# Side-chain replacements in a nanobody designed against a MafI family immunity protein

The target was a MafI family immunity protein from Actinomycetes, or possibly one domain of it: MDAVEYTAEIKELLEESLISTPSVAVDVRDLLVAGEFSLAFDTMCSWIYEDELPISSDFYERLVRLSEDLGSHDLITLMHELVTG

The starting binder was a 119-residue nanobody: QVQLVESGGGLVQAGGSLRLSCAASGSISSKNEWGWYRQAPGKQRELVATIFGIGIISYADSVKGRFTISRDNAKNTVYLQMNSLKPEDTAVYYCRHMEREGGTAEEYWGQGTQVTVSS

Computed backbone of the complex, before any changes:
Amino acid sequence: MDAVEYTAEIKELLEESLISTPSVAVDVRDLLVAGEFSLAFDTMCSWIYEDELPISSDFYERLVRLSEDLGSHDLITLMHELVTG
Amino acid sequence: QVQLVESGGGLVQAGGSLRLSCAASGSISSKNEWGWYRQAPGKQRELVATIFGIGIISYADSVKGRFTISRDNAKNTVYLQMNSLKPEDTAVYYCRHMEREGGTAEEYWGQGTQVTVSS
């Protein structure tokens, strides 16, 4: 996956998420512009997990696929508990 | 209001180590993010490391394996242990604290501490 693909996928996940804090969304987008895809991914996922925001099974599968490239396997495993549906 | 004070910067030879501290005054919510940022002359400020209220930690690729972020909740203090320092790590390092309280996010920045790594 290249930089354009990481940016597009993480932006889609951010928009679909229940993250409602504008500064978190801005932080994630700024990290994507800076080319810090692992940090952007971790920031988004960490706020989802810390706020205990529900996610769909499709959302979760997309996180798992990104983690294969971007890391954070332990966090993504923990986030399975947020899946509803 | 939260006030942040960084300390621990200085001049060090390449390959050396420094430990930065950032102490917060006032009350801190349980849902939070601490971050260390840095800004070199003529460059944009960049995120280096983060730690969340629940203990999740993340690093920029350029510092992985060399820098360690940690926290002491009893002292409301976050640390950045910087090992194997390189001249490209030279920057002003800033502590940032972001937290939610009452449904709004509040952001706080320290004054910065200079780190200079000579070759």

Residues are numbered sequentially along each chain, not by an antibody convention. The site was mostly helical and rich in acid: the target's Asp27, Glu36, Asp42, Glu50 and Asp51 lay among its nonpolar or aromatic Leu31, Leu39, Trp47, Tyr49 and Leu75. The nanobody met this surface with its three variable loops (CDR1, CDR2 and CDR3) and part of its framework. All structures and effects on binding described here were computed, not measured. Each variant was made from, and compared with, the best design so far, called the working design.

1. Ser58Thr/Tyr59Gln lowered predicted affinity. In CDR2, Ser58 had been hydrogen-bonded to the target's Asp42, while Tyr59 only grazed the target's Leu39. Threonine keeps a hydroxyl but adds a methyl group, which may have crowded that bond. The variant could not be placed reliably on the target, however, and either replacement could have been responsible. The starting sequence remained the working design.

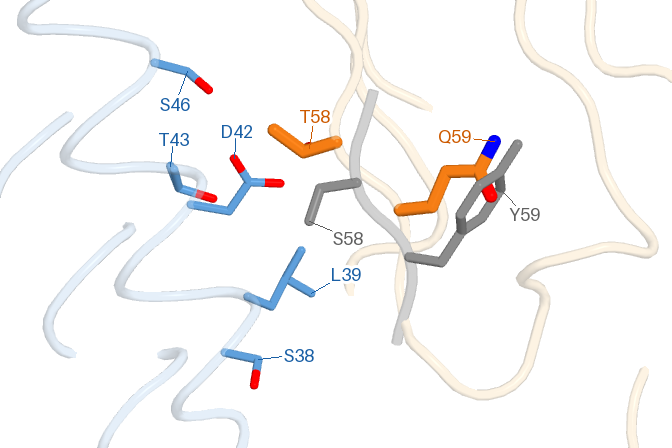
Ser58Thr/Tyr59Gln near the target's Leu39 and Asp42, with old side chains gray, new ones orange and target residues blue, as in all close-ups. Here and below, any dashes link polar atoms that lie close in one sampled model; a bond that most other predictions lack is treated as absent in the text.

2. Arg100Ala/Ala105Ser was predicted to be strongly advantageous and became the working design. In CDR3, Arg100 had rested against the target's Trp47 and formed a salt bridge with its Asp51; alanine kept only the Trp47 contact. Ser105 hydrogen-bonded to the target's Ser23, which Ala105 had merely brushed. Elsewhere, the binder's Glu33 lost a hydrogen bond to Trp47, and its Asp61 no longer sat near the like-charged target Glu36. Exposed salt bridges often contribute little because water competes for both charges, which may explain why this one was expendable. The gain belonged to the pair.

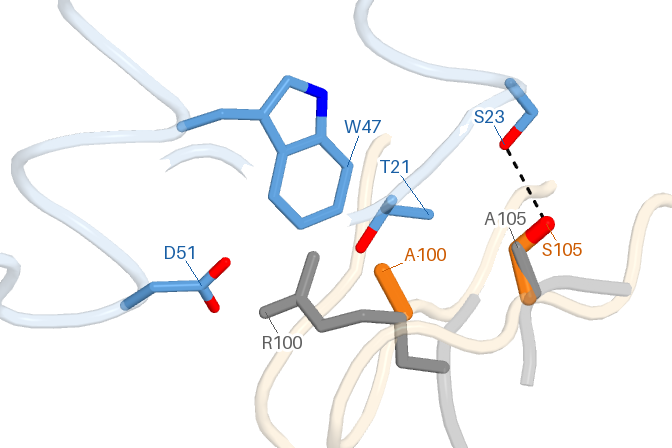
Arg100Ala/Ala105Ser with the target's Thr21, Ser23, Trp47 and Asp51.

3. Asn32Asp/Tyr59Trp was predicted to be severely damaging and was discarded. The backbone of Asn32, in CDR1, had hydrogen-bonded to the target's Glu50, and Tyr59 had lain at the fringe of its Leu39. No dependable model of the complex emerged. A new negative charge near Glu50 was a plausible cause, but so was the larger ring at position 59.

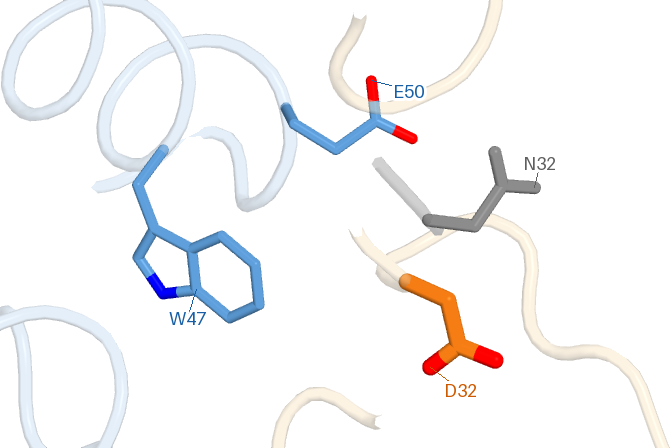
Asn32Asp beside the target's Trp47 and Glu50.

4. With Ile54Leu/Ser58Phe, predicted affinity was much lower, and the working design stood. Ile54 in CDR2 had leaned on the target's Tyr49 and Glu50, and Ser58 had bonded to its Asp42. The new binding arrangement was uncertain. Leucine only rearranges isoleucine's carbons, whereas phenylalanine swaps a hydroxyl for a bulky ring, making position 58 the likelier, though unproven, culprit.

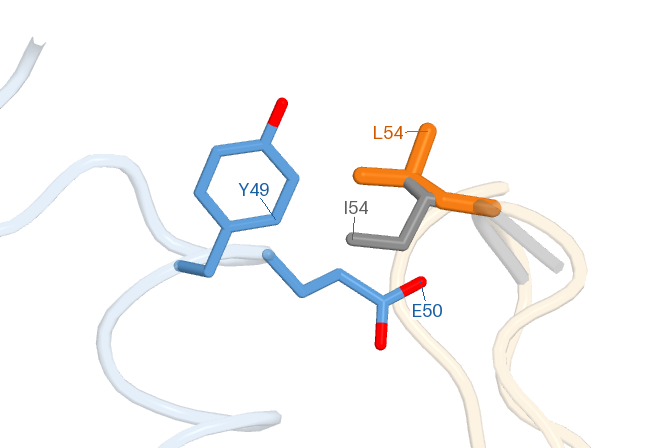
Ile54Leu next to the target's Tyr49 and Glu50.

5. Gly53Leu/Ser58Phe also brought a large drop in predicted affinity and was dropped. The binder shifted on the target. Leu53, in CDR2, touched the target's Ser46, Trp47 and Glu50 but lacked glycine's backbone hydrogen bond to Glu50. Phe58 left Asp42 for the target's Leu31, Ala34, Glu36 and Leu39. The binder's Lys31 gained a salt bridge to Glu50, while its Asn32 lost the backbone bond there. The added bulk apparently made new contacts at the expense of a better fit.

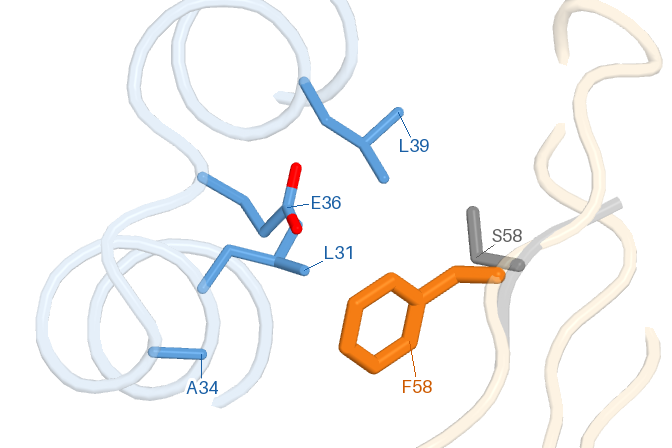
Ser58Phe among the target's Leu31, Ala34, Glu36 and Leu39, with the old binder laid onto the new pose.

6. Ser105Phe alone was predicted to be highly damaging and was not kept. It removed the hydroxyl that had bonded to the target's Ser23, and the complex could no longer be modelled with confidence. Since alanine had also been accommodated here, the ring's size probably mattered as well as the missing bond.

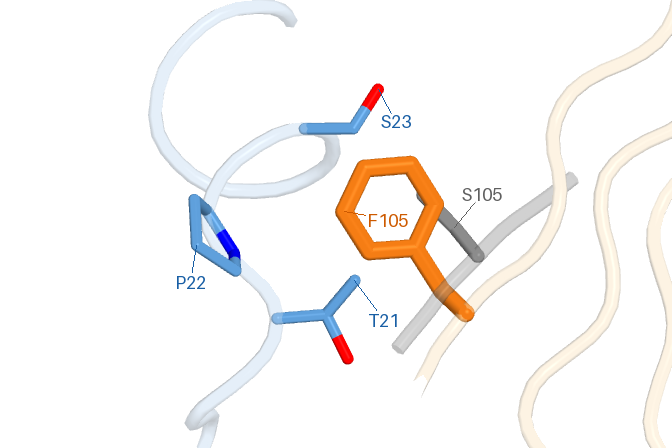
Ser105Phe by the target's Thr21, Pro22 and Ser23.

7. Ile54Ser/Thr104Leu raised predicted affinity and became the working design. Ile54 had offered only a nonpolar side chain to the target's Tyr49 and Glu50. Serine kept the Tyr49 contact and hydrogen-bonded to Glu50 through both backbone and side chain, although the binder's Lys31 lost touch with that glutamate. In CDR3, Leu104 skimmed the target's Thr21 just as threonine had. A hydroxyl suits a carboxylate, so the contacts pointed to Ser54, but neither replacement was tested alone.

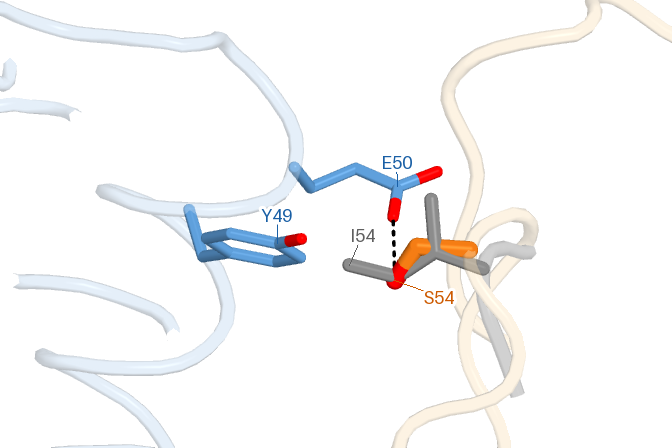
Ile54Ser with the target's Tyr49 and Glu50.

8. Predicted affinity fell steeply with Asn32Leu/Phe52Asn, which was set aside. The ring of Phe52, in CDR2, had nestled against the target's Ser46, Trp47 and Glu50, and the Asn32 backbone had bonded to Glu50. No trustworthy pose was found. Small, polar asparagine would be a poor substitute for a ring against tryptophan, though Leu32 may have contributed too.

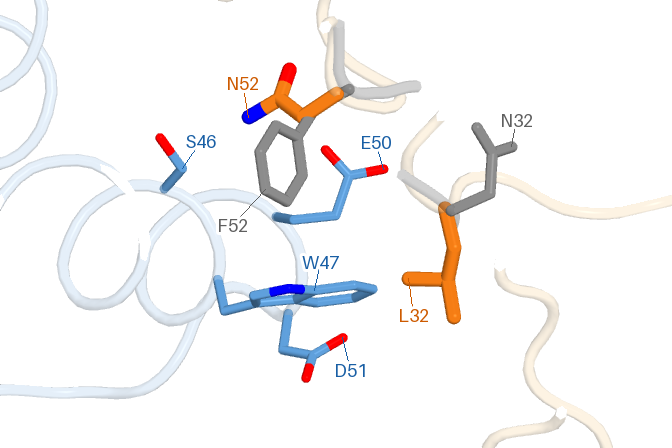
Asn32Leu/Phe52Asn laid onto the earlier design's pose, with the target's Ser46, Trp47, Glu50 and Asp51.

9. Ile56Tyr was predicted to be damaging, so isoleucine stayed. This CDR2 residue had sat against the target's Tyr49 and Leu75. Tyrosine kept Leu75, reached Asp42 and hydrogen-bonded to the target's Ser72, but gave up Tyr49. Despite some gains elsewhere, the binder's Phe52 lost contact with Glu50, and Ser54 lost its side-chain bond to it. The longer residue seemed to have bought an outlying hydrogen bond by disturbing more valuable ones nearby.

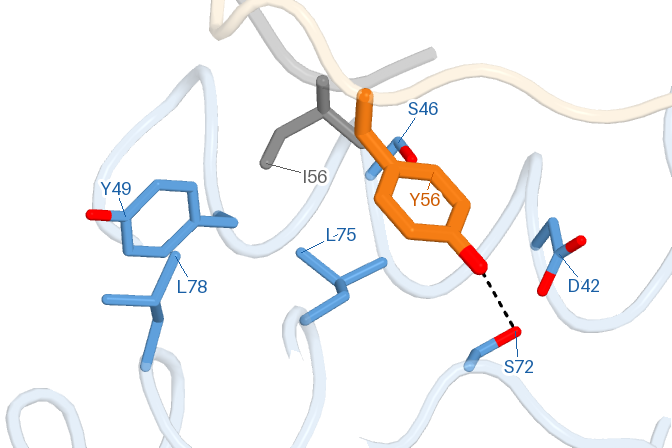
Ile56Tyr amid the target's Asp42, Tyr49, Ser72 and Leu75.

10. For Ser54Asp/Arg96Trp, predicted affinity was far lower, and the working design was unchanged. Ser54 had hydrogen-bonded to the target's Glu50, and Arg96 in CDR3 had formed a salt bridge with its Asp27. The variant's position on the target was unresolved. Either change could account for this: one brought a carboxylate toward another, and the other removed an acid's positive partner.

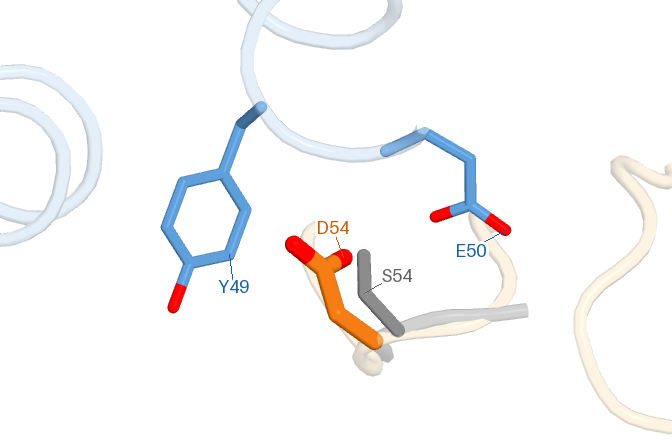
Ser54Asp laid onto the earlier design's pose, near the target's Tyr49 and Glu50.

11. Lys31Val was predicted to be very damaging and was rejected. Lys31, in CDR1, had by then been lying against the target's Asp51, without a salt bridge. With valine, no reliable complex was obtained. Lysine's reach and charge may have suited the acidic run from Glu50 to Glu52, but its modest contact did not fully explain so large an effect.

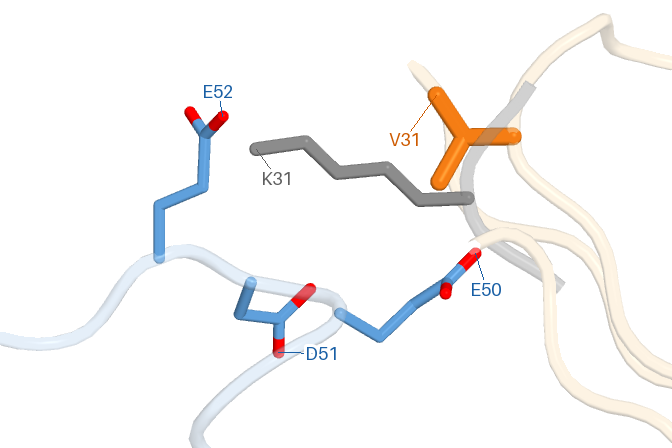
Lys31Val laid onto the earlier design's pose, beside the target's Glu50, Asp51 and Glu52.

12. Ser30Lys/Lys31Arg gave lower predicted affinity and was not carried forward. Lys30 remained as marginal to the target's Glu50 as serine had been. Arg31 traded lysine's contact with Asp51 for a salt bridge to the target's Glu52. Extra positive charge was thus no guarantee of improvement, even beside acids; the contacts did not reveal which replacement was costly.

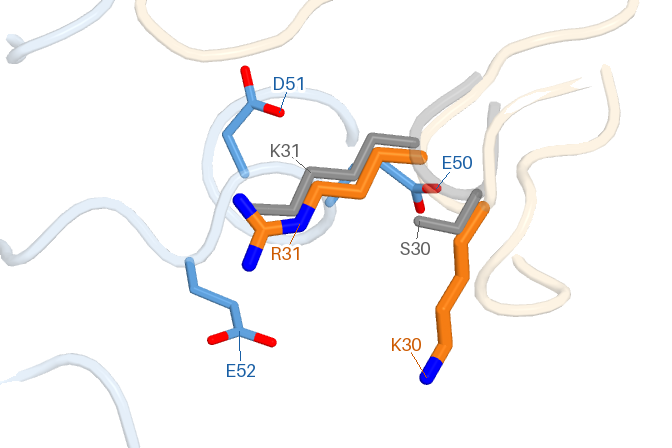
Ser30Lys/Lys31Arg with the target's Glu50, Asp51 and Glu52.

13. Met98Asp sharply reduced predicted affinity, and methionine was retained. This CDR3 side chain had lain against the target's Trp47; with aspartate, the binder had no well-defined placement. A short, charged group would cover the tryptophan poorly and might also be repelled by the target's nearby Asp27.

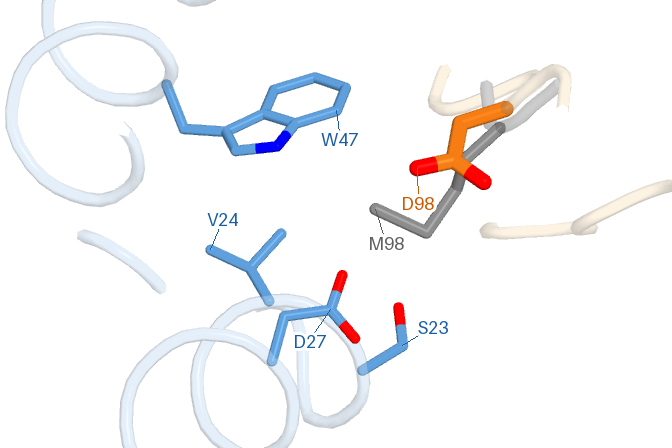
Met98Asp laid onto the earlier design's pose, with the target's Ser23, Val24, Asp27 and Trp47.

14. Glu33Leu was predicted to be strongly damaging and was abandoned. Glu33, in CDR1, had touched the target's Trp47 while sitting close to its like-charged Asp27. Leucine kept the Trp47 contact and removed that apparent repulsion. Elsewhere, the binder's Ser54 lost the target's Tyr49, and its Asp61 again approached the target's Glu36. These small changes hardly accounted for the result; the glutamate may have helped organize the binder's own loops.

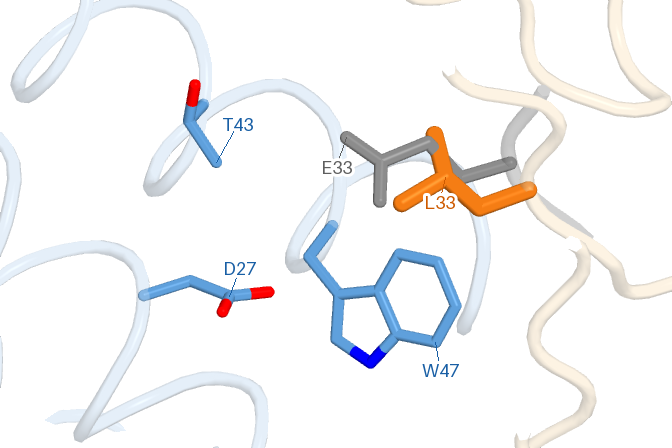
Glu33Leu near the target's Asp27, Thr43 and Trp47.

15. With Asn32Tyr, predicted affinity was higher, and this variant became the working design. Tyrosine preserved the backbone hydrogen bond to the target's Glu50 and added no contact of its own, while the binder's Met98 gained one with the target's Ser23. The benefit may have been indirect, with the ring steadying neighboring loops, but the contacts left this open.

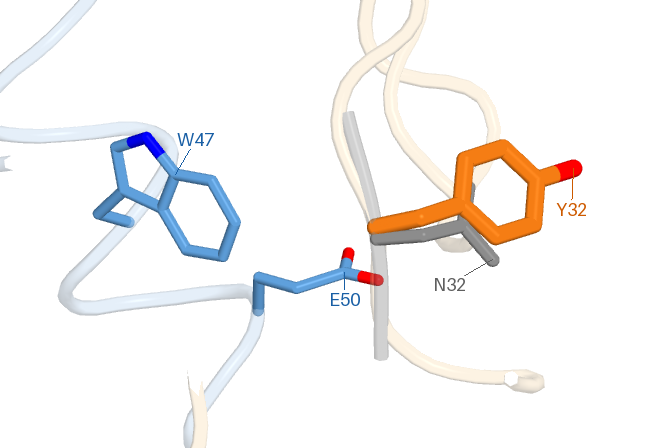
Asn32Tyr alongside the target's Trp47 and Glu50.

16. Phe52Leu caused a large loss of predicted affinity, so phenylalanine remained. Its ring had fitted against the target's Ser46, Trp47 and Glu50, and with leucine the modelled complex was unreliable. Together with the earlier asparagine variant, this suggested that the position needed a broad, flat ring rather than just a nonpolar group.

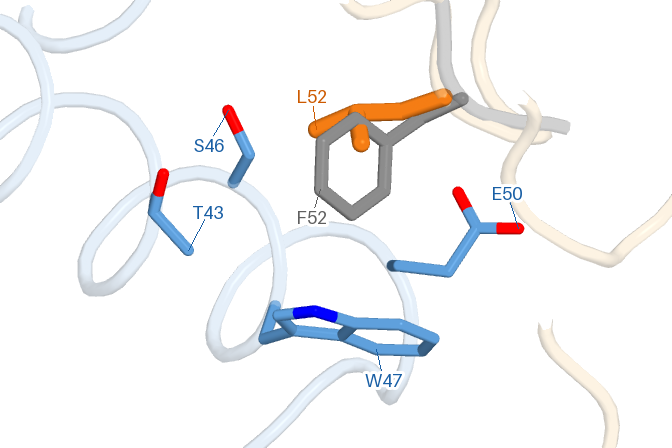
Phe52Leu laid onto the earlier design's pose, with the target's Thr43, Ser46, Trp47 and Glu50.

17. Gly53Ser/Met98Phe was predicted to be damaging and was not adopted. Phe98 touched the same target residues as methionine: Ser23, Val24 and Trp47. Ser53 replaced glycine's backbone bond to the target's Glu50 with a side-chain bond. The binder's Tyr32 lost its own backbone bond to Glu50, although Lys31 gained a salt bridge to Asp51 and Glu33 a hydrogen bond to Trp47. As in variant 5, a side chain at position 53 accompanied the loss of backbone bonds, but a second replacement again clouded the cause.

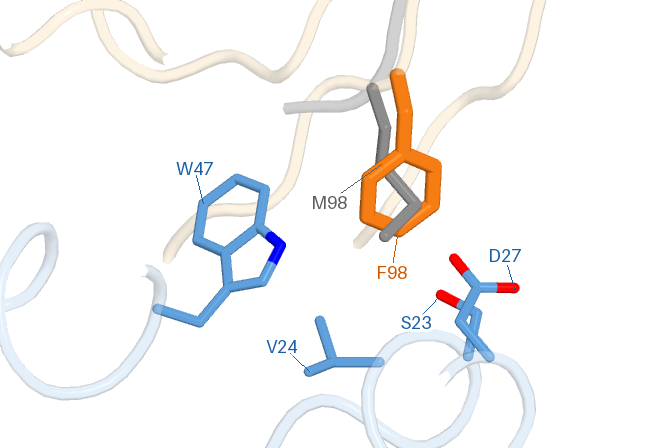
Met98Phe with the target's Ser23, Val24, Asp27 and Trp47.

The best design overall was variant 15, carrying Asn32Tyr/Ile54Ser/Arg100Ala/Thr104Leu/Ala105Ser. Its interface was modelled with confidence, and its predicted affinity was far higher than that of the starting nanobody.

Its sequence was: QVQLVESGGGLVQAGGSLRLSCAASGSISSKYEWGWYRQAPGKQRELVATIFGSGIISYADSVKGRFTISRDNAKNTVYLQMNSLKPEDTAVYYCRHMEAEGGLSEEYWGQGTQVTVSS

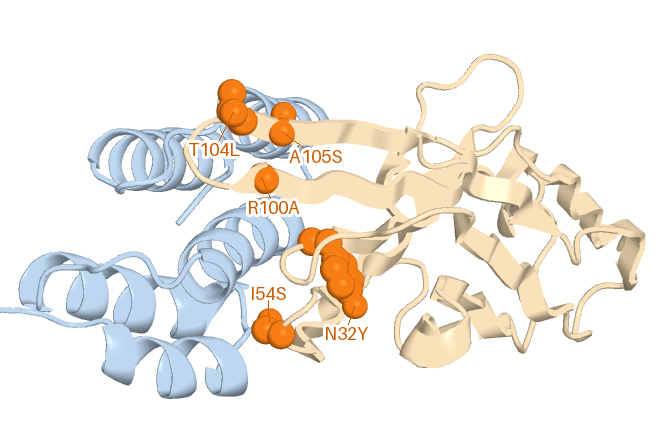
The whole final complex, with the target pale blue, the binder pale orange and side chains that differ from the start as orange spheres.

The predictions favored a binder built around the target's Trp47 and Glu50. Trp47 was best covered by aromatic Phe52 and nonpolar Met98, with Ala100 and Glu33 alongside. Glu50 took hydrogen bonds from the backbones of Tyr32, Gly53 and Ser54 and from the Ser54 hydroxyl, with Lys31 resting against it. Around this center, the favored design placed small hydroxyl residues at 58 and 105 for the target's Asp42 and Ser23, positive Arg96 for its Asp27, and aliphatic Ile56 for its Tyr49 and Leu75. Framework Leu47, never varied, covered the target's Leu31 and Leu39.

The predictions disfavored large rings at binder positions 56 and 105, leucine at 33 or 52, valine at 31 and aspartate at 98. With less certainty, because the replacements came in pairs, they also argued against any side chain at 53, bulk at 58, new acids near Glu50 and the loss of Arg96. On this acidic surface, they favored close fit and well-placed neutral hydrogen-bond donors over extra salt bridges.